# Side-chain swaps in a minibinder against an asterid F-box protein

The surface this binder covers is made mostly of β-strands and their connecting loops, on an F-box family protein from asterids. It offers backbone groups for hydrogen bonding, along with aliphatic, aromatic and charged side chains.

Target sequence: MRQYILFYRFSEVAHLHRVFWLDIGGTIGTQLLSKRTKYVVYLRFKLAEEHWGLENANAFVRFVNRVSYKEAEERASRVSLVGENVRRRNLKCPQRRVDGWMEIELGNFINDTGDDEDVEARLMEIMQLHGKGGLIVQGIEFRPE

Starting minibinder, 65 residues long: NVLVSISARTPEGATSTINFPPTLADGEKLRREITDKDGNTRVVEIEARKDGDNTTYDITESLKQ

The two are predicted to dock like this:
Amino acid sequence: MRQYILFYRFSEVAHLHRVFWLDIGGTIGTQLLSKRTKYVVYLRFKLAEEHWGLENANAFVRFVNRVSYKEAEERASRVSLVGENVRRRNLKCPQRRVDGWMEIELGNFINDTGDDEDVEARLMEIMQLHGKGGLIVQGIEFRPE
Amino acid sequence: NVLVSISARTPEGATSTINFPPTLADGEKLRREITDKDGNTRVVEIEARKDGDNTTYDITESLKQ
């Protein structure tokens, strides 16, 4: 079972000190993944001591050629990057990893044939000009189930 | 493979995107202006900070007036 983690080079992170638009995404070709395998997609991150504006965002996973960005956005899951292990109605919340980083599910898909298709995962909050900050992003993990 | 992107997007679909990883030396800065459909311009500044084998990209966005 092939696991794939999208990172900037070795040991790279992005520290978002202040952004007005939160829009984190990545793509992977399914030929890099195991055939006939369900994948769950996670954002790996930490929160800085000072952080704000991260309690509401939307996340989706889509096959780029099968589902439009607009359709995926309309079906997106509500997520909070704050409040680990907190269960709320219709809100995905993060879990702490054994390595000390946090993770939150962005979505899932099945790589049926392993053909050369693109899968996009995205986390976004773009509705307001209010600042968001204190997010440290390690990457996006495509984990076989 | 884009690992992290920063975008300005309106409900009408106008976007500007900066894709990572940028090619930056320790202490080097990258500045981008992103203008939405309403004419609002945001400035995104990225600074690479290297410590051994680790790199942190410090990202700050501000609104240009």

All structures and binding effects here are computed, not measured, and may be mistaken.

At the start, the binder's fifth strand runs along target residues Ser11 to Phe20, while its first strand reaches from target Leu6 and Phe7 to Trp21 and Asp23. Each mutant is made from, and compared with, the best design so far, called the template.

## Mutant 1: Leu3Ser

Binder Leu3, in the first strand, rests against target Leu6 and Phe7. With serine in its place, predicted binding is essentially unchanged, and the starting design remains the template. The nonpolar contacts give way to a backbone hydrogen bond with target Thr27, which may offset their loss.

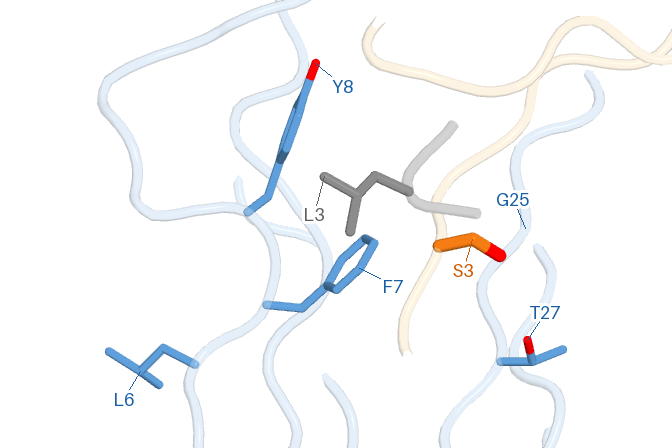
Leu3Ser, with the old side chain in gray, the new one in orange, and target residues including Leu6, Phe7 and Thr27 in blue. These views use one predicted model apiece and draw its polar contacts as dashes; the description keeps to bonds found in a majority of the models.

## Mutant 2: Tyr57Arg/Glu61Val

Both swaps lie in the fifth strand. Binder Tyr57 touches target Glu12 and pairs with the backbone of Val13 and His15. Binder Glu61 lies against target Val19 and Phe20 and hydrogen-bonds to the backbone of Arg18 and Phe20.

The calculation strongly disfavors the pair. The mutant cannot be placed reliably on the target, so its contacts are unknown, and neither swap can be singled out.

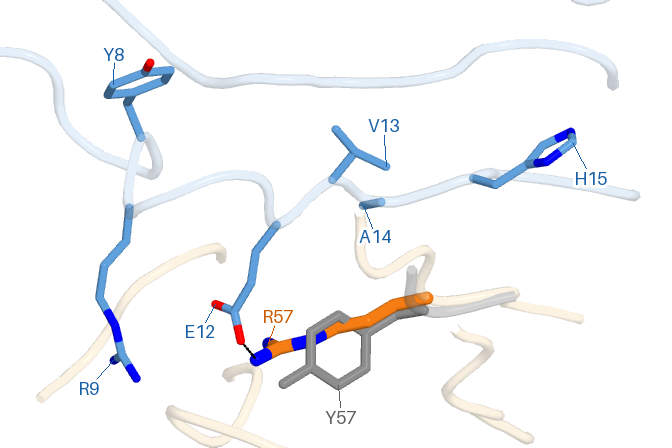
Tyr57Arg beside target Glu12, Val13, Ala14 and His15.

## Mutant 3: Val2Ala/Val4Phe

In the first strand, binder Val2 only grazes target Leu6 and Gly25 to Thr27, and binder Val4 sits loosely by target Ile24, Gly25 and Val137.

These swaps are predicted to stabilize the complex greatly, and the mutant becomes the template. Phe4 nestles among target Leu6, Phe7, Ile24, Val137 and Ile140, while Ala2 meets target Tyr4. Binder Leu3 gains a backbone bond to target Thr27, and binder Leu63 draws back from target Phe20. The ring probably fills a hydrophobic hollow too large for valine, although Ala2 may share the credit.

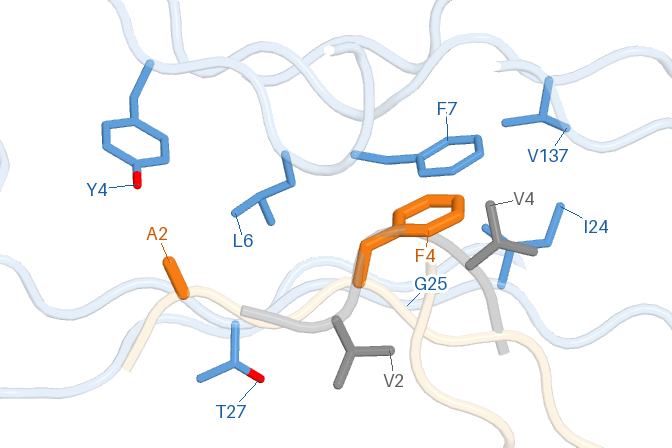
Val2Ala/Val4Phe near target Tyr4, Leu6, Phe7, Ile24 and Val137, with the earlier binder overlaid on the mutant's pose.

## Mutant 4: Thr56His/Glu61Ile

In the fifth strand, binder Thr56 leans on target Val13, and binder Glu61 follows the target loop from Arg18 to Trp21. The predicted effect is strongly negative, and the template is kept. No dependable model of the complex emerges, so contacts cannot explain the loss or divide it between the swaps.

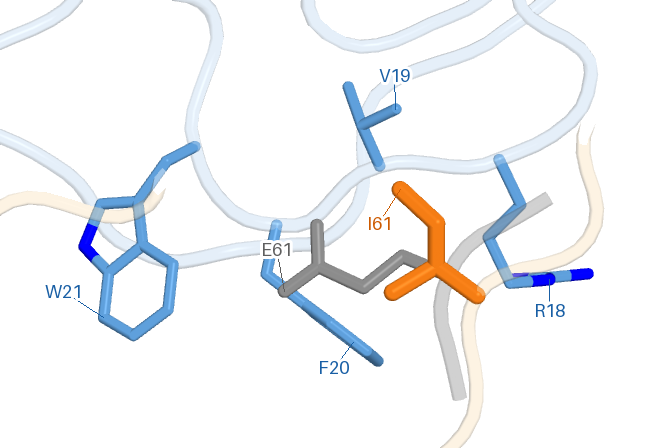
Glu61Ile near target Arg18 to Trp21, with the mutant overlaid on the template's pose.

## Mutant 5: Arg9Trp/Asp58Gln

Binder Arg9, in the first strand, forms a salt bridge with target Asp23 and hydrogen bonds with Tyr69 and Trp21, though it lies near the positive charge of target Arg122. Binder Asp58, in the fifth, hydrogen-bonds to target His17.

Predicted binding is sharply reduced. Trp9 still touches target Tyr69, and Gln58 target His17, but the salt bridge and those hydrogen bonds are gone. Their combined loss likely outweighs a new contact between binder Asp36 and target Trp21.

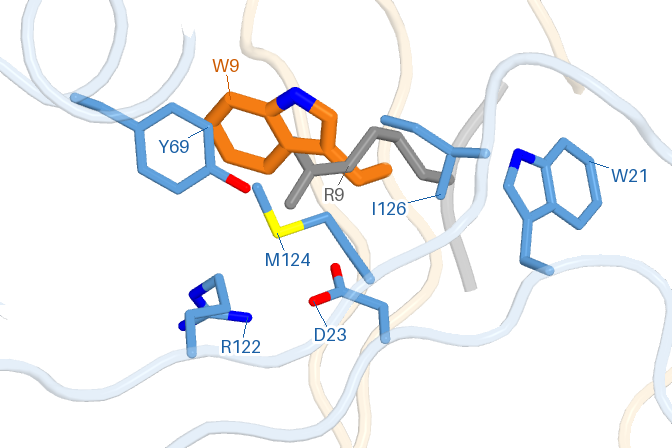
Arg9Trp among target Trp21, Asp23, Tyr69 and Arg122.

## Mutant 6: Phe4Val/Ile59Leu

Binder Phe4 occupies the hydrophobic hollow. Binder Ile59, in the fifth strand, contacts target Leu16 and pairs with the backbone of His15 and His17.

This combination is predicted to impair binding severely. Val4 reaches target Leu6 and Phe7 but loses Ile24, Val137 and Ile140. Leu59 keeps the contacts of isoleucine, and binder Ile6 now meets target Leu16. The underfilled hollow is the likelier cause, though neither swap is tested alone.

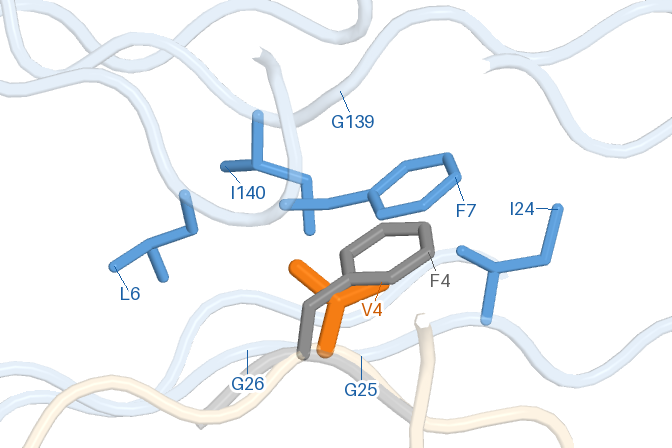
Phe4Val with target Leu6, Phe7, Ile24 and Ile140.

## Mutant 7: Arg42Tyr

From the fourth strand, binder Arg42 lies against target Phe20 and Trp21. Tyrosine is favored by the calculation and joins the template. It touches the same residues, so the gain may come from the quality of the fit: a rigid, uncharged ring plausibly suits this aromatic patch better than a flexible, charged chain.

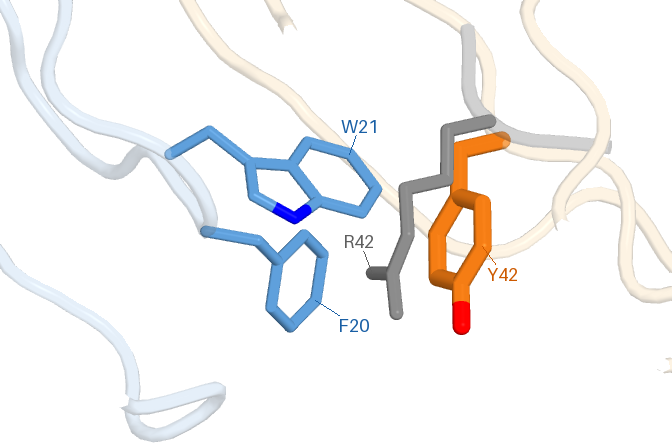
Arg42Tyr next to target Phe20 and Trp21.

## Mutant 8: Phe4Leu

Binder Phe4 contacts target Leu6, Phe7, Ile24, Val137 and Ile140. Leucine leaves predicted binding about the same, and the template keeps phenylalanine. Leu4 retains target Leu6, Phe7 and Ile140 and trades Ile24 and Val137 for Gly139. The hollow seems to need a nonpolar side chain with enough reach, whether aromatic or not.

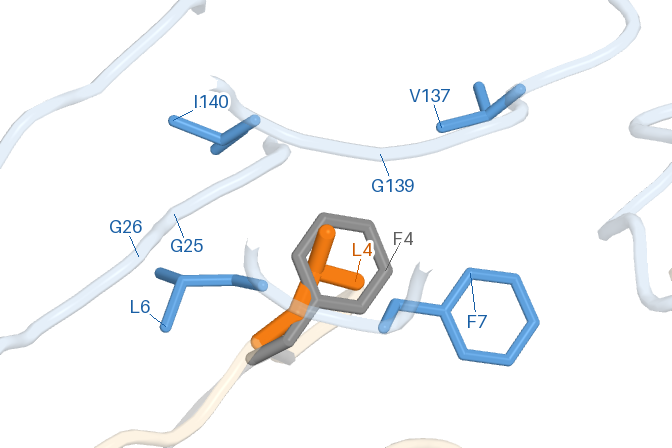
Phe4Leu among target Leu6, Phe7, Val137, Gly139 and Ile140.

## Mutant 9: Glu61Ile

Binder Glu61 pairs with the backbone of target Arg18, touches Val19 and Phe20, and hydrogen-bonds to the Phe20 backbone. On its own, this swap is predicted to destabilize the complex greatly.

Ile61 keeps the backbone pairing and adds contact with target Trp21, but its side chain cannot hydrogen-bond. Binder Asp58 also turns from target His17 to His15, and binder Thr10 leaves target Trp21. Extra nonpolar contact apparently does not repay depriving a backbone group of its polar partner.

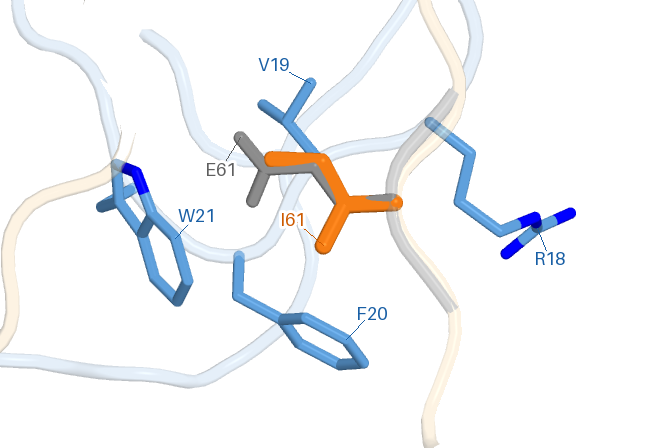
Glu61Ile alongside target Arg18, Val19, Phe20 and Trp21.

## Mutant 10: Val44Ile

Binder Val44, in the fourth strand, makes no lasting contact with the target. The predicted effect is negligible, and the swap is not carried forward. Isoleucine also stays clear of the interface, which presumably makes its extra carbon unimportant.

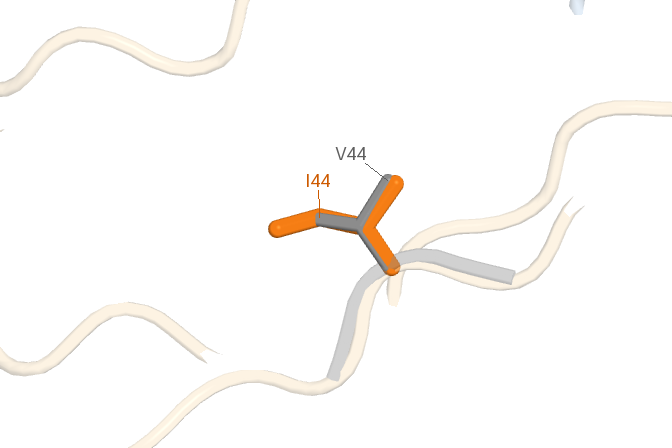
Val44Ile, with no target residue near enough to show.

## Mutant 11: Tyr42Met/Ile59Asp

Binder Tyr42 covers target Phe20 and Trp21, while binder Ile59 sits against target Leu16 within the paired strands. Together the swaps are strongly disfavored by the calculation.

The binder shifts, and neither new residue keeps a steady hold on the target. Aspartate is a poor strand former and would put a charge beside a nonpolar side chain, but losing the tyrosine ring may also contribute.

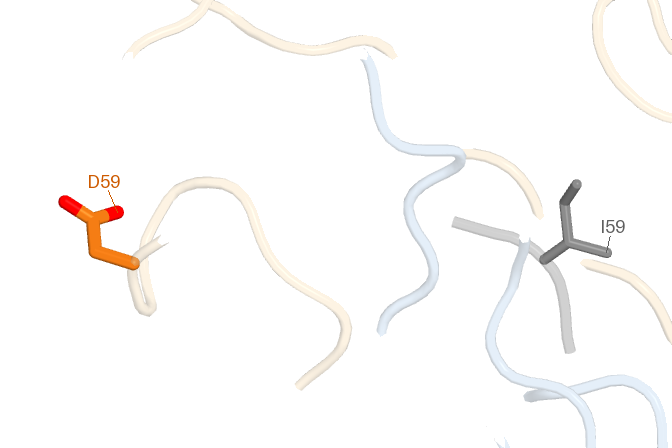
Ile59Asp, with the template overlaid on the mutant's pose and no target residue near enough to show.

## Mutant 12: Asp58Leu

Binder Asp58 touches and hydrogen-bonds to target His17. Predicted binding hardly changes with leucine, so aspartate stays. Leu58 lies across target His15 and His17, and binder Ile59 picks up target Ala14. The hydrogen bond appears to be replaceable by nonpolar contact.

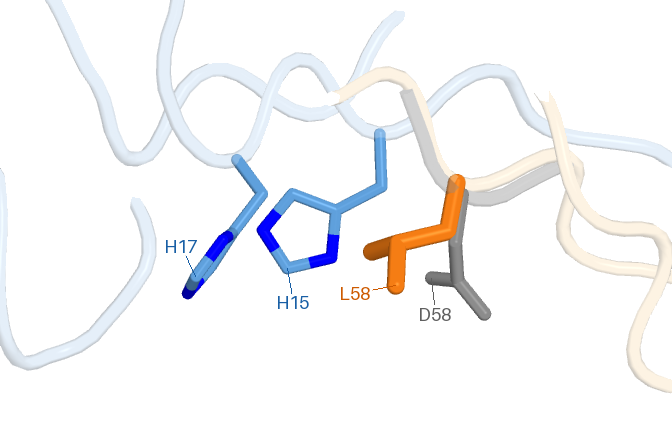
Asp58Leu beside target His15 and His17.

## Mutant 13: Glu61Gln

This swap removes the charge of binder Glu61, which lies along target Arg18 to Phe20, while preserving its shape. The calculation shows no clear preference, and the template stands.

Gln61 keeps the pairing with target Arg18, touches Val19, and hydrogen-bonds to the backbone of Phe20 and Trp21. Elsewhere, binder Ala8 loses contact with target Trp21, and binder Asn54 its bond to target Ser11. Set beside Glu61Ile, this suggests that a long side chain able to hydrogen-bond matters more than the charge.

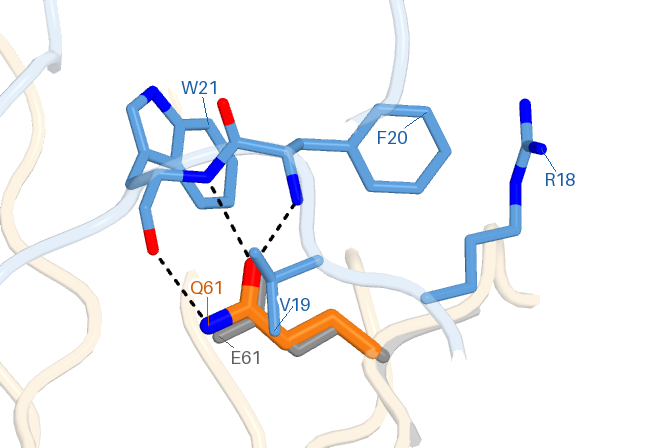
Glu61Gln with target Arg18 to Trp21.

## Mutant 14: Leu63Gln

Binder Leu63, late in the fifth strand, only brushes target Phe20. The swap is predicted to be neutral and is not kept. Glutamine makes equally faint contact, so polarity probably matters little at this edge of the interface.

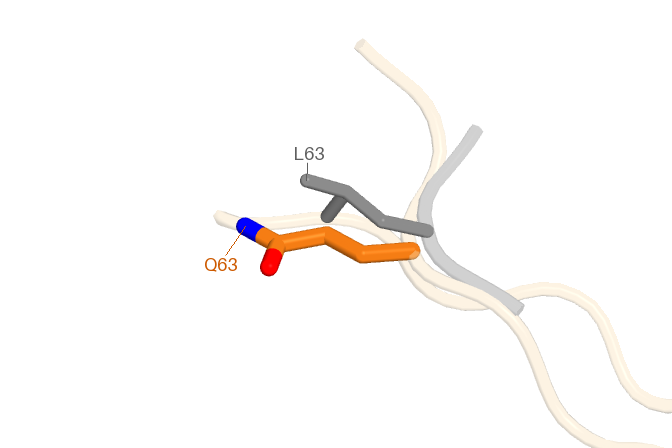
Leu63Gln, with no target residue within drawing range.

## Mutant 15: Thr55Val/Glu61Ile

In the fifth strand, binder Thr55 pairs with the backbone of target Ser11 and Val13, and binder Glu61 bonds to that of target Arg18 and Phe20. Predicted binding is reduced.

Val55 keeps its pairing and adds contact with target Glu12. Ile61 again gains target Trp21 but forfeits the bond to Phe20. Binder Asp58 moves from target His17 to His15, and binder Arg9 loses its bond to target Tyr69. Ile61 likely causes the loss, which is milder than with that swap alone, so Val55 may partly compensate.

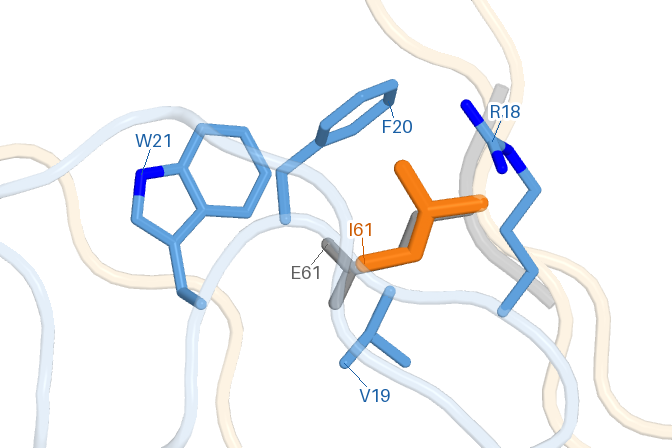
Glu61Ile facing target Arg18, Val19, Phe20 and Trp21.

## Mutant 16: Ile34Leu/Thr60Ile

Binder Ile34, in the third strand, contacts target Trp21, and binder Thr60, in the fifth, skims target His17 and Arg18. The pair is neither favored nor disfavored by the calculation, leaving the template as it is. Leu34 still meets target Trp21, as might be expected of a similar side chain. Ile60 settles against target His17 without evident benefit.

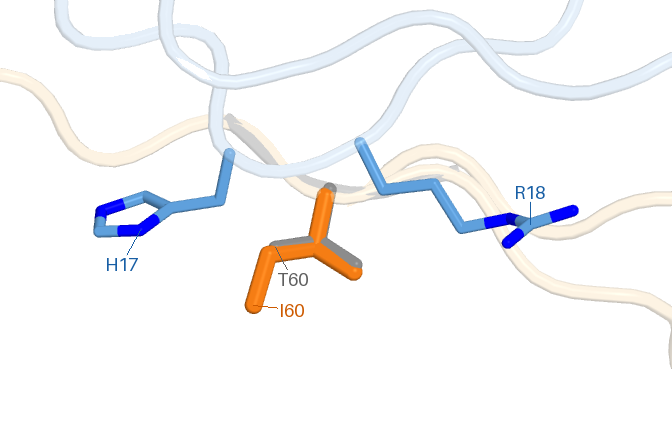
Thr60Ile near target His17 and Arg18.

## Mutant 17: Thr55Tyr/Ile59Tyr

Binder Thr55 pairs with target Ser11 and Val13, while binder Ile59 pairs with target His15 and His17 and touches Leu16. The predicted effect is close to nil, and neither swap is retained.

Tyr55 keeps only the pairing with target Val13. Tyr59 preserves the old contacts and also reaches target Val19, and binder Phe4 adds target Gly139. Position 59 seems to have room for a ring, although gains and losses could be cancelling.

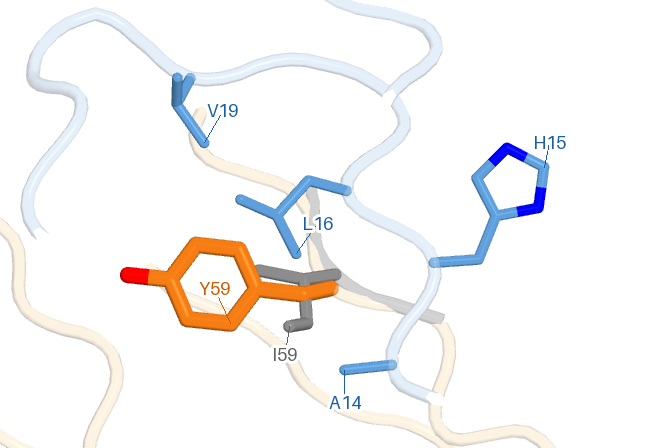
Ile59Tyr among target Ala14, His15, Leu16 and Val19.

## Mutant 18: Ile6Val

Binder Ile6, in the first strand, presses against target Leu16. Shortening it by one carbon is predicted to impair binding. Val6 loses that contact and only grazes target Asp23, probably leaving a gap in the interface. Binder Asp58 also switches its hydrogen bond from target His17 to His15, but Asp58Leu suggests that this matters less.

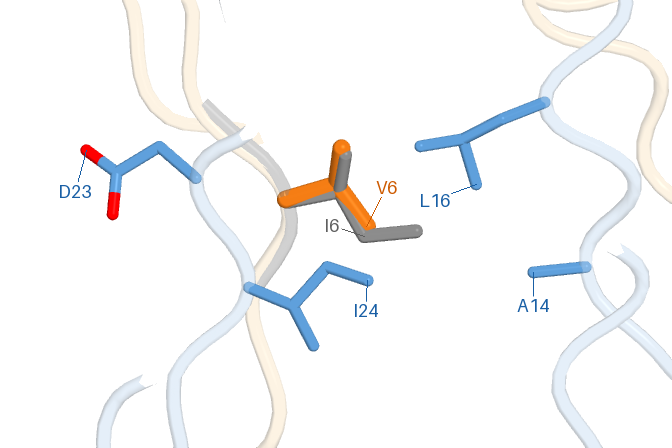
Ile6Val with target Ala14, Leu16, Asp23 and Ile24.

## Mutant 19: Asn54Gln/Ser62Thr

Near opposite ends of the fifth strand, binder Asn54 touches and hydrogen-bonds to target Ser11, and binder Ser62 lightly meets target Phe20. Predicted binding is about the same, and the template is retained. Gln54 keeps the contact without the hydrogen bond, while Thr62 remains marginal. That peripheral bond seems to contribute little.

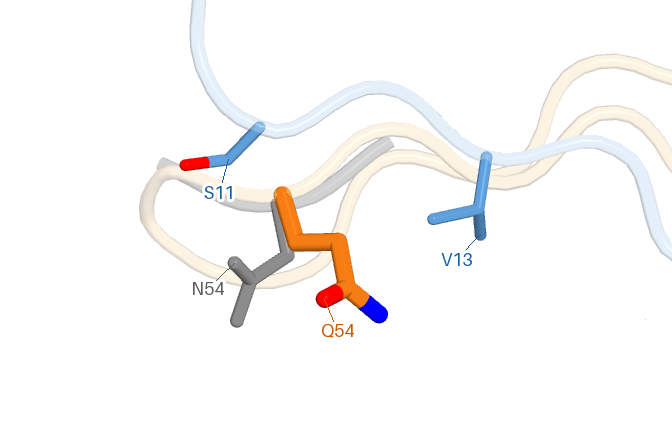
Asn54Gln beside target Ser11 and Val13.

## The best design

The best design in the series carries Val2Ala/Val4Phe/Arg42Tyr. The calculation favors it strongly over the start and models its interface with confidence.

Final sequence: NALFSISARTPEGATSTINFPPTLADGEKLRREITDKDGNTYVVEIEARKDGDNTTYDITESLKQ

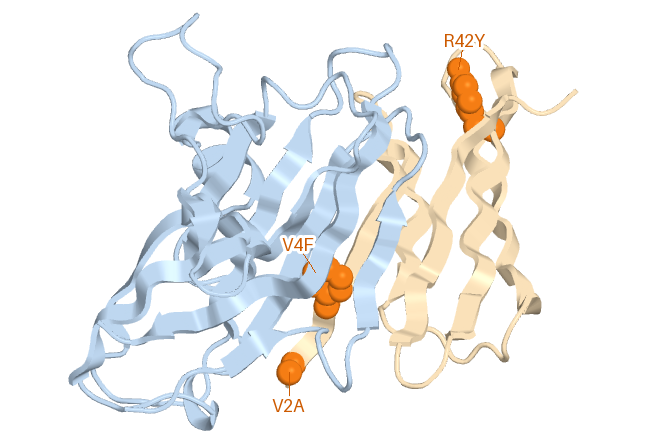
The whole final complex, with the target in pale blue, the binder in pale orange, and side chains that differ from the start as orange spheres.

## What this target wants from a binder

The predictions favor a binder that pairs backbone to backbone along two stretches: its first strand with target Asp23 to Gly29, and its fifth with target Ser11 to Arg18.

On that frame, they favor phenylalanine or leucine at binder position 4, in the hollow lined by target Leu6, Phe7 and Ile140, both modelled with alanine at position 2. Isoleucine is preferred to valine at position 6, against target Leu16, and tyrosine to arginine at position 42, against target Phe20 and Trp21. Position 61 does best with glutamate or glutamine, which can hydrogen-bond to the backbone of the target loop. Paired swaps suggest, less firmly, keeping arginine at position 9 by target Asp23 and a large, mostly nonpolar residue at position 59. Positions 3, 44, 58 and 63 tolerate the single swaps tried.

The predictions argue against valine at position 6 and isoleucine at position 61. Paired swaps also cast doubt on valine at 4 or 61, tryptophan at 9, arginine at 57 and aspartate at 59. Added nonpolar contact appears most useful where it fills a hydrophobic site, and is best avoided where it takes away a polar partner of the target's backbone.